Designing a nanobody against an LprI domain protein

How can a binder grip a largely helical surface where flexible, positively charged arginines lie among aromatic and aliphatic side chains? Burying nonpolar groups is favorable, but stripping water from their charged neighbors is costly. This is the problem posed by the lysozyme inhibitor LprI N-terminal domain-containing protein from Methylobacteriaceae.

Target sequence: MQTNRLAETEAVLARTDQAWRSEMTRLYGPDGVLRFGYSQEGRGADGTPVRRAYEARRHAVALWRHERRVEA

Starting nanobody (VHH): EVQLVESGGGLVQPGGSLRLSCAASGFYLDDFGSSWVRQAPGKGLEWIGRIYDSGSTSYNPSLKSLVTISRDNSKNTLYLQMNSLRAEDTATYYCATDGIGAGVISLLYWGQGTTVTVSS

Numbering is sequential along each chain and follows no antibody scheme. Structures and binding changes alike are computed, not measured in the lab. Each candidate modifies the running best, initially the starting nanobody, which has no reliably predicted position on the target.

Candidate 1. Substituting Phe32 to Asp in CDR1, with Ile100 to Leu and Ile105 to Glu in CDR3, is predicted to render the binder less potent at binding the target. Two hydrophobic side chains become acids, but neither design docks convincingly, so contacts cannot explain the result.

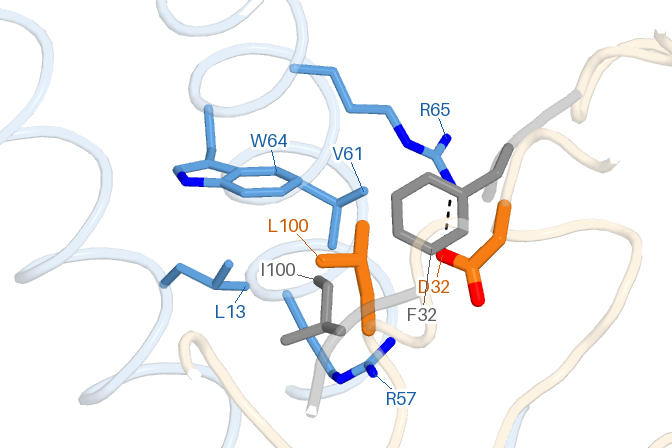
Ile100 to Leu and Phe32 to Asp, with old side chains gray, new ones orange, and target Leu13, Arg57, Val61, Trp64 and Arg65 blue. The close-ups each come from a single predicted structure, whose polar contacts are dashed; some don't hold up in repeat predictions, and the text doesn't count them.

Candidate 2. Carrying Tyr28 to Asn in CDR1, with Asp98 to Thr and Ile105 to Thr in CDR3, the binder is impaired in predicted binding relative to the running best. Small polar groups replace a ring, an acid and a hydrocarbon. The placement remains too uncertain to interpret.

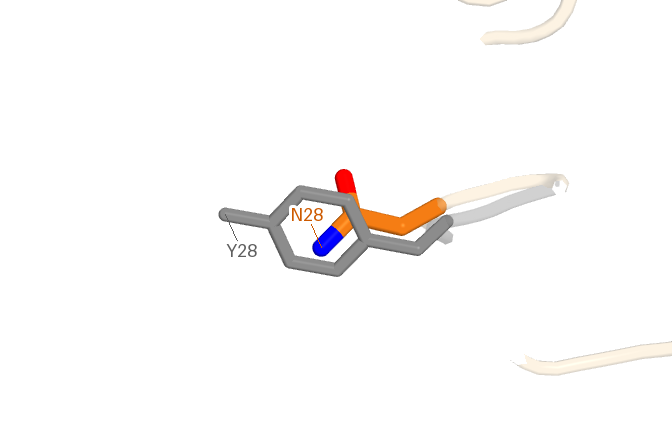
Tyr28 to Asn, with the old binder overlaid on the new pose and no target residue near enough to draw.

Candidate 3. The expected effect on affinity of Gly26 to Asp and Asp30 to Lys in CDR1, with Asp53 to Glu in CDR2, is detrimental. The loop charges are rearranged, again without a dependable pose. The starting nanobody remains the running best.

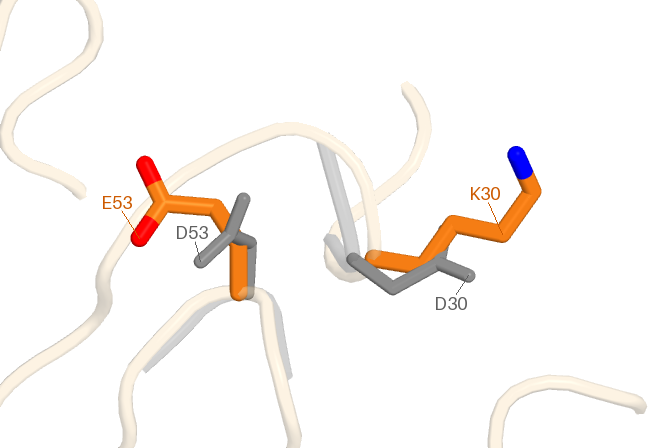
Asp30 to Lys and Asp53 to Glu, with the old binder overlaid on the new pose and no target residue within drawing range.

Candidate 4. Tyr28 to Phe in the binder's CDR1 is expected to raise affinity. With one hydroxyl removed, a credible pose appears, the ring nestling among target Trp20, Gly37, Tyr38, Gly42, Arg43, Tyr54 and Arg57. Aromatic rings and the hydrocarbon stems of arginines plausibly make this pocket better suited to a fully nonpolar ring. This becomes the running best.

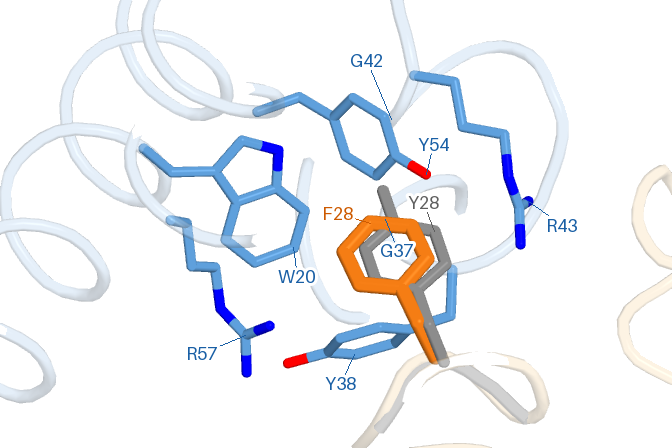
Tyr28 to Phe among target Trp20, Gly37, Tyr38, Gly42, Arg43, Tyr54 and Arg57.

Candidate 5. Asp53 to Ala in CDR2, with Asp98 to Glu and Ile100 to Met in CDR3, renders the binder more potent in predicted binding. Ile100 only grazes target Arg57 and Trp64, whereas flexible Met100 packs against target Leu13. Position 53 trades a salt bridge to target Arg65 and packing on Ala72 for a backbone hydrogen bond with Ala72. Position 98 stays marginal, and binder Phe32 loses target Val61. The methionine may help, but its share is not isolated. All three substitutions carry forward.

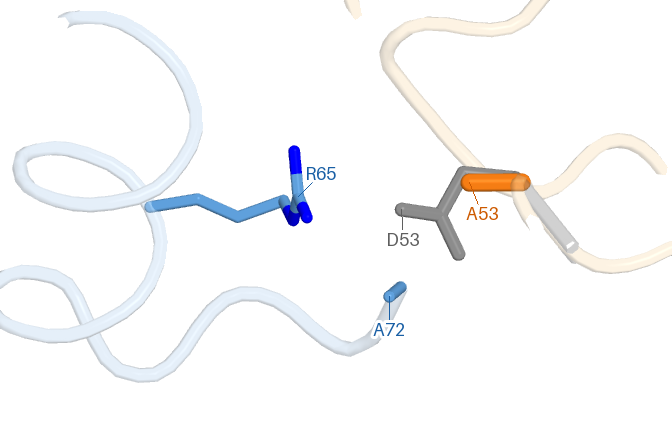
Asp53 to Ala beside target Arg65 and Ala72.

Candidate 6. Carrying Phe27 to Leu in CDR1, the binder is predicted to bind less well than the running best. Either side chain merely brushes target Tyr38. Binder Phe32 loses its packing against target Arg65, suggesting an indirect effect through the loop. The substitution is set aside.

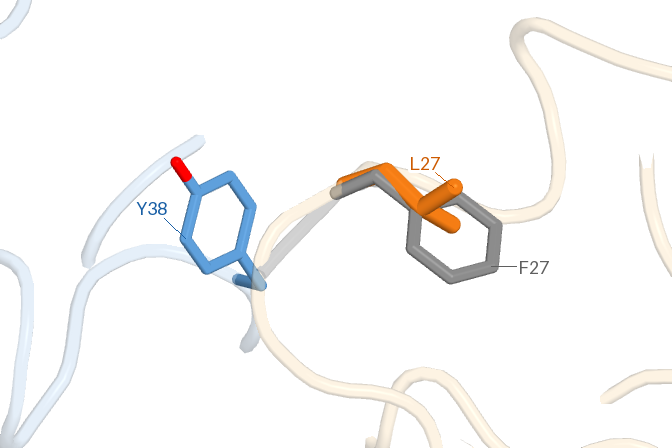
Phe27 to Leu beside target Tyr38.

Candidate 7. The computed effect on affinity of Phe27 to Leu, now with Ala102 to Pro and Leu108 to Arg in CDR3, is beneficial. Their own contacts do not explain why: Leu27 stays peripheral, Pro102 makes no lasting contact, and Arg108 brings a like charge near target Arg68. Elsewhere, binder Phe32 regains target Val61, Glu98 forms a salt bridge with target Arg65, and the Gly99 backbone hydrogen-bonds to target Arg68, although Asp31 loses its backbone bond to target Arg65. Proline's rigidity may reshape CDR3. All three substitutions are kept.

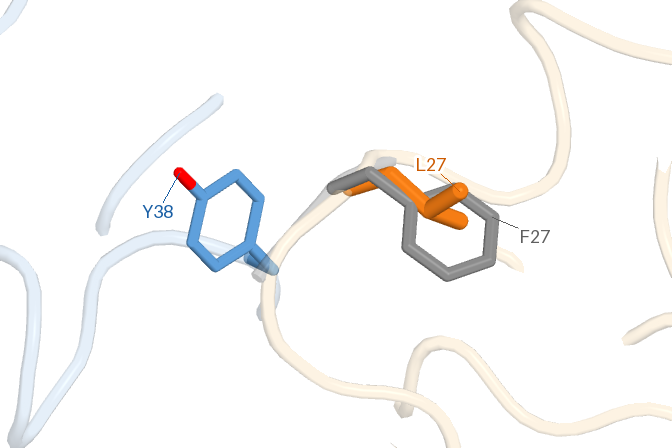
Phe27 to Leu near target Tyr38.

Candidate 8. Leu27 to Tyr in CDR1, with Glu98 to Tyr and Val104 to Glu in CDR3, is expected to lower affinity sharply. Neutral Tyr98 forfeits salt bridges to target Arg65 and Arg68, while Glu104 gives up valine's packing against target Arg68 and Arg69. The Gly99 backbone bond also goes, and new contacts with target Arg65 and Ala72 apparently cannot compensate. The running best stands.

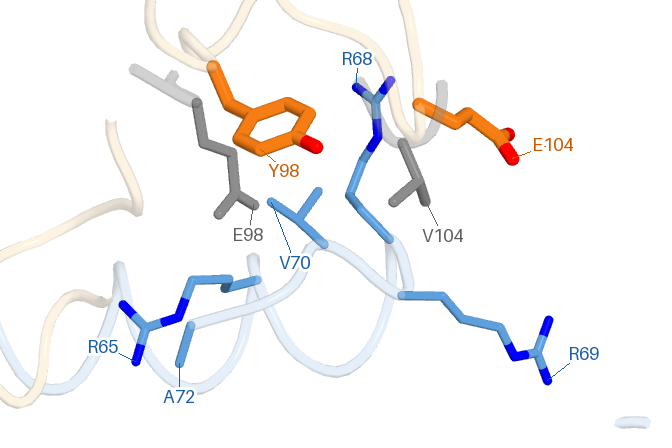
Val104 to Glu and Glu98 to Tyr, with target Arg65, Arg68, Arg69, Val70 and Ala72.

Candidate 9. Gly33 to Asp, Ala53 to Asp and Ile105 to Ala, one in each CDR, are predicted to render the binder more potent. Positions 33 and 53, previously skimming target Arg65, both form salt bridges with it. Position 105 has no stable contact before or after, and binder Val104 loses its packing on target Arg68. Charge pairing is the likeliest explanation, though neither aspartate is tested alone. This becomes the running best.

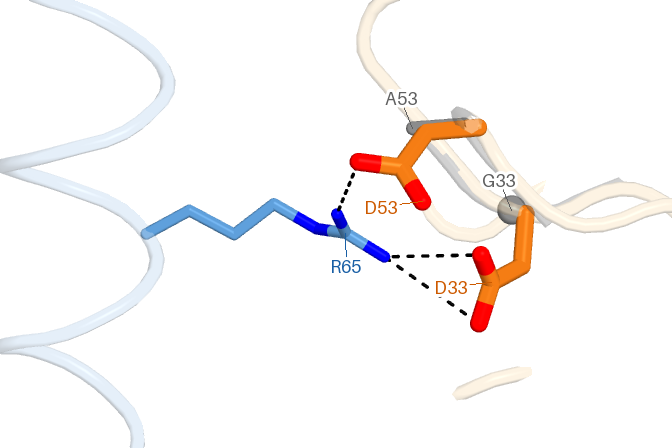
Ala53 to Asp and Gly33 to Asp around target Arg65.

Candidate 10. Carrying Phe32 to Leu in CDR1, the binder is greatly impaired in modelled binding. Phenylalanine lies against target Val61, Trp64 and Arg65, whereas leucine hardly reaches that helix. Binder Phe28, Met100 and Gly101 also lose contacts. Hydrophobicity alone seems insufficient, and the broad ring probably helps seat both loops. Phe32 stays.

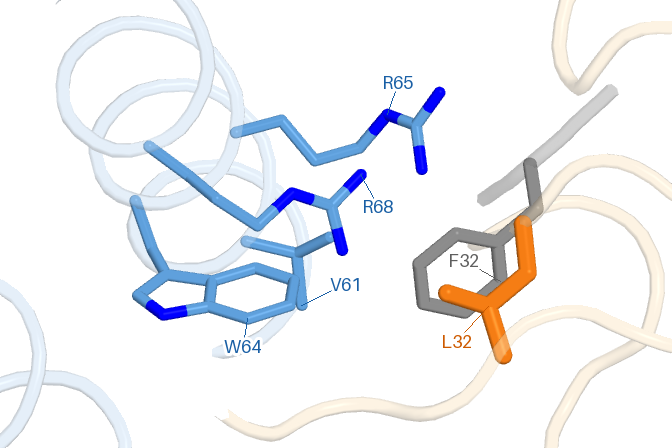
Phe32 to Leu, with target Val61, Trp64, Arg65 and Arg68.

Candidate 11. The expected effect on affinity of Asp30 to Trp and Asp31 to Met in CDR1, with Met100 to Phe in CDR3, is strongly detrimental. In the running best, Asp30 pairs with target Arg43 and Arg58, Asp31 pairs with target Arg57 and Arg58, and Met100 rests on target Leu13 and Trp64. The candidate has no reliable pose, perhaps for want of those acids, and is dropped.

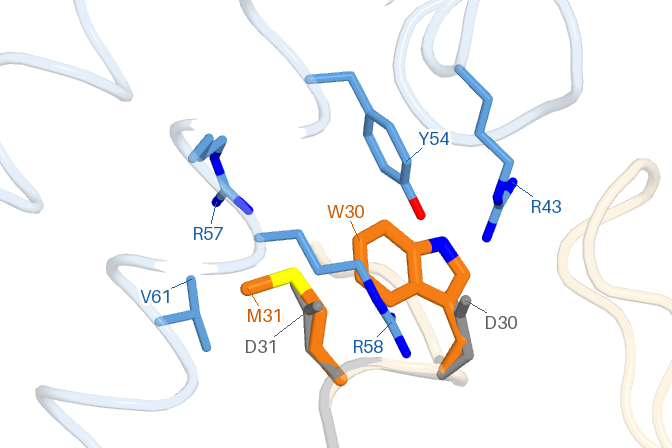
Asp31 to Met and Asp30 to Trp, overlaid on the earlier pose, with target Arg43, Tyr54, Arg57, Arg58 and Val61.

Candidate 12. Leu27 to Phe, Phe28 to Tyr and Glu98 to Asp in the binder are expected to lower affinity greatly. Tyr28 stays in the pocket and hydrogen-bonds to the backbone of target Gly42, but no longer packs against target Arg57. Asp98, one methylene shorter than glutamate, loses the salt bridges to target Arg65 and Arg68, suggesting that reach matters alongside charge. Although binder Asp33 gains a bridge to target Arg69, nothing is kept.

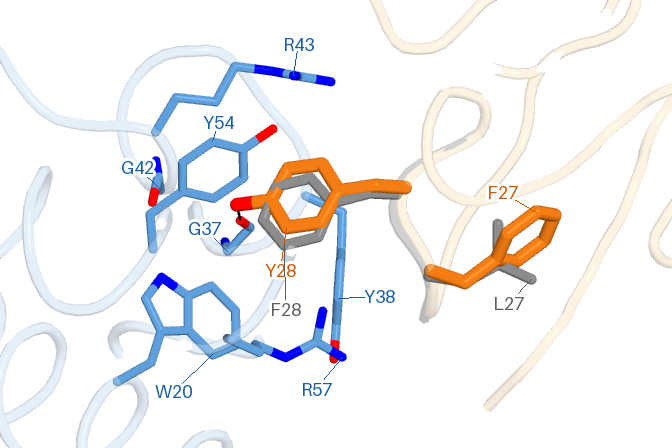
Phe28 to Tyr and Leu27 to Phe, with target residues including Trp20, Tyr38, Gly42 and Arg57.

Candidate 13. Leu27 to Phe, Asp33 to Tyr and Arg108 to Ala render the binder far less potent in predicted binding. Ala108 removes the like charge near target Arg68, but Tyr33 surrenders the salt bridge to target Arg65, and the binder's Gly101 and Gly103 backbones release target Arg68. These losses presumably outweigh any relief from repulsion. The running best is unchanged.

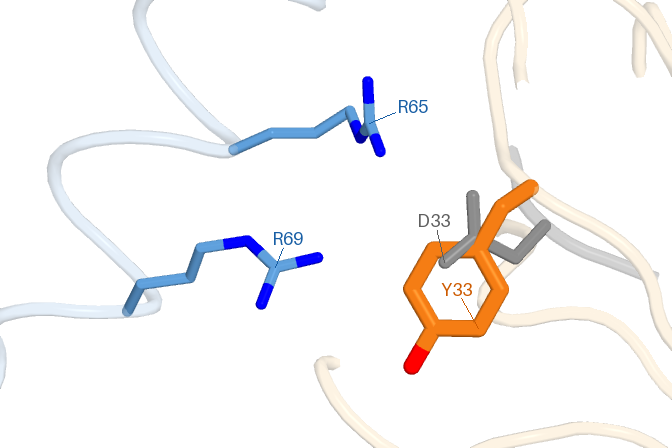
Asp33 to Tyr beside target Arg65 and Arg69.

Candidate 14. Carrying Phe28 to Tyr, Asp30 to Tyr and Asp33 to Trp in CDR1, the binder is predicted to bind far less well than the running best. Bulky rings replace the acids that pair with target Arg43, Arg58 and Arg65, and the hydroxyl returns at position 28. No trustworthy pose remains, and the candidate is discarded.

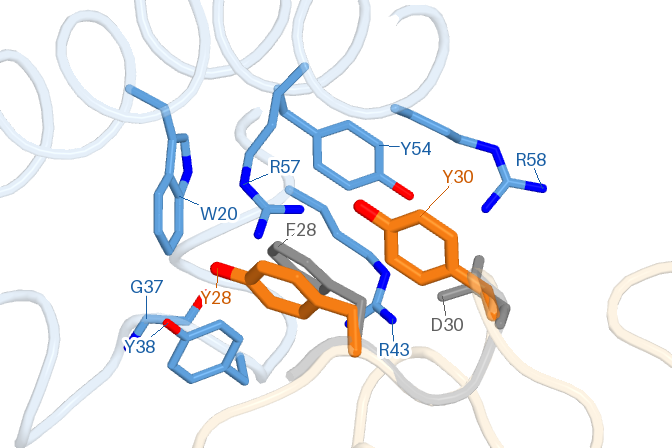
Phe28 to Tyr and Asp30 to Tyr, overlaid on the earlier pose, with target residues including Trp20, Arg43, Tyr54 and Arg58.

Candidate 15. The computed effect on affinity of Leu27 to Phe alone is detrimental. Contact with target Tyr38 stays faint. Binder Asp33 gains target Arg69, but Phe32, Met100 and Gly101 lose target Val61, Leu13 and Arg68, respectively. Since the reverse substitution is also unfavorable in candidate 6, the preference here appears to depend on the surrounding sequence. Leu27 stays.

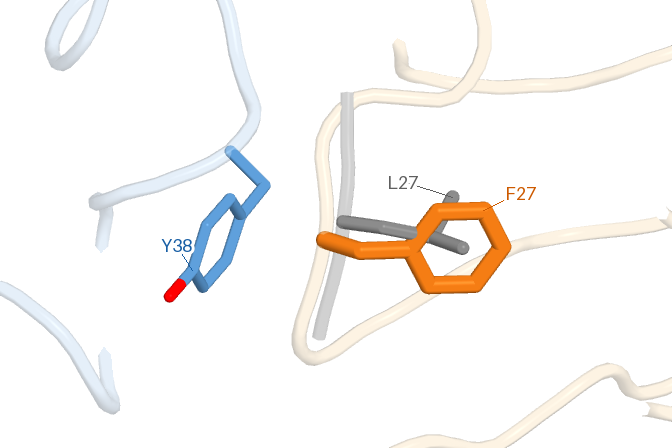
Leu27 to Phe beside target Tyr38.

Candidate 16. Asp30 to Arg, Phe32 to Thr and Met100 to Trp in the binder are expected to lower affinity severely. A positive charge replaces the partner of target Arg43 and Arg58, the ring against target Val61 and Trp64 disappears, and a bulky indole replaces the methionine on target Leu13. Any of these could explain why the candidate cannot be placed with confidence. It is not kept.

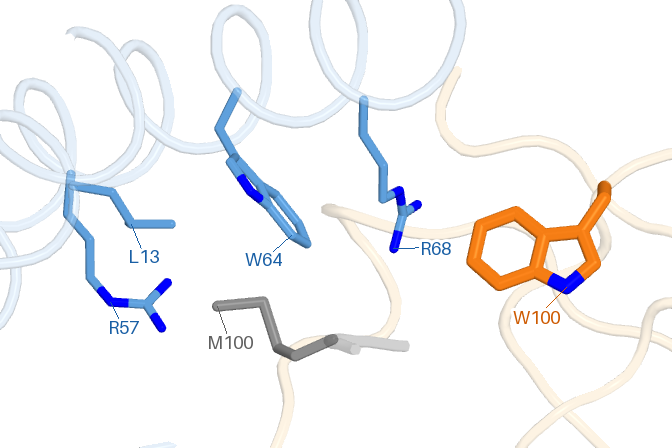
Met100 to Trp, overlaid on the earlier pose, with target Leu13, Arg57, Trp64 and Arg68.

The best design overall is candidate 9, which differs from the start by Leu27, Phe28, Asp33, Glu98, Met100, Pro102, Ala105 and Arg108. Its predicted binding is far better than the starting nanobody's, though confidence in its interface is moderate.

Final sequence: EVQLVESGGGLVQPGGSLRLSCAASGLFLDDFDSSWVRQAPGKGLEWIGRIYDSGSTSYNPSLKSLVTISRDNSKNTLYLQMNSLRAEDTATYYCATEGMGPGVASLRYWGQGTTVTVSS

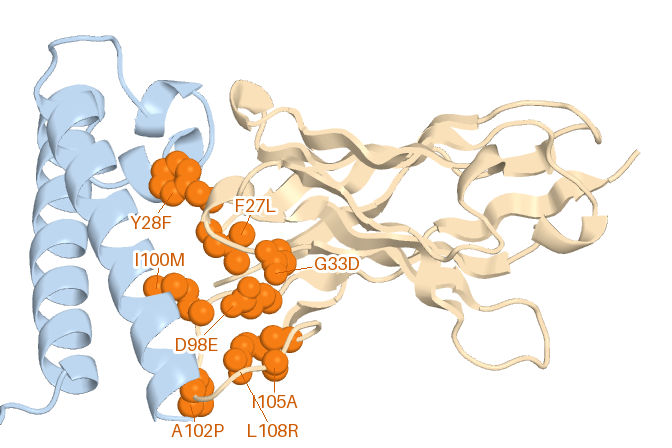
The final complex, with the target pale blue, the binder pale orange and side chains that differ from the start as orange spheres.

For this target, the predictions favor two phenylalanines in CDR1, each supported by a single substitution: Phe28 in the pocket around target Trp20 and Tyr54, and Phe32 against target Val61, Trp64 and Arg65. Combined substitutions suggest surrounding them with acids: Asp30 and Asp31 for target Arg43, Arg57 and Arg58, Asp33 and Asp53 for target Arg65, and the longer Glu98 for target Arg65 and Arg68. In CDR3, Met100 and Val104 add nonpolar packing while glycine backbones hold target Arg68. Framework Asn73, Ser74 and Asn76 supply further hydrogen bonds. The predictions disfavor a hydroxyl on the ring at binder position 28, a smaller side chain at 32, and combinations that shorten Glu98 or replace the paired acids with aromatic or positive residues.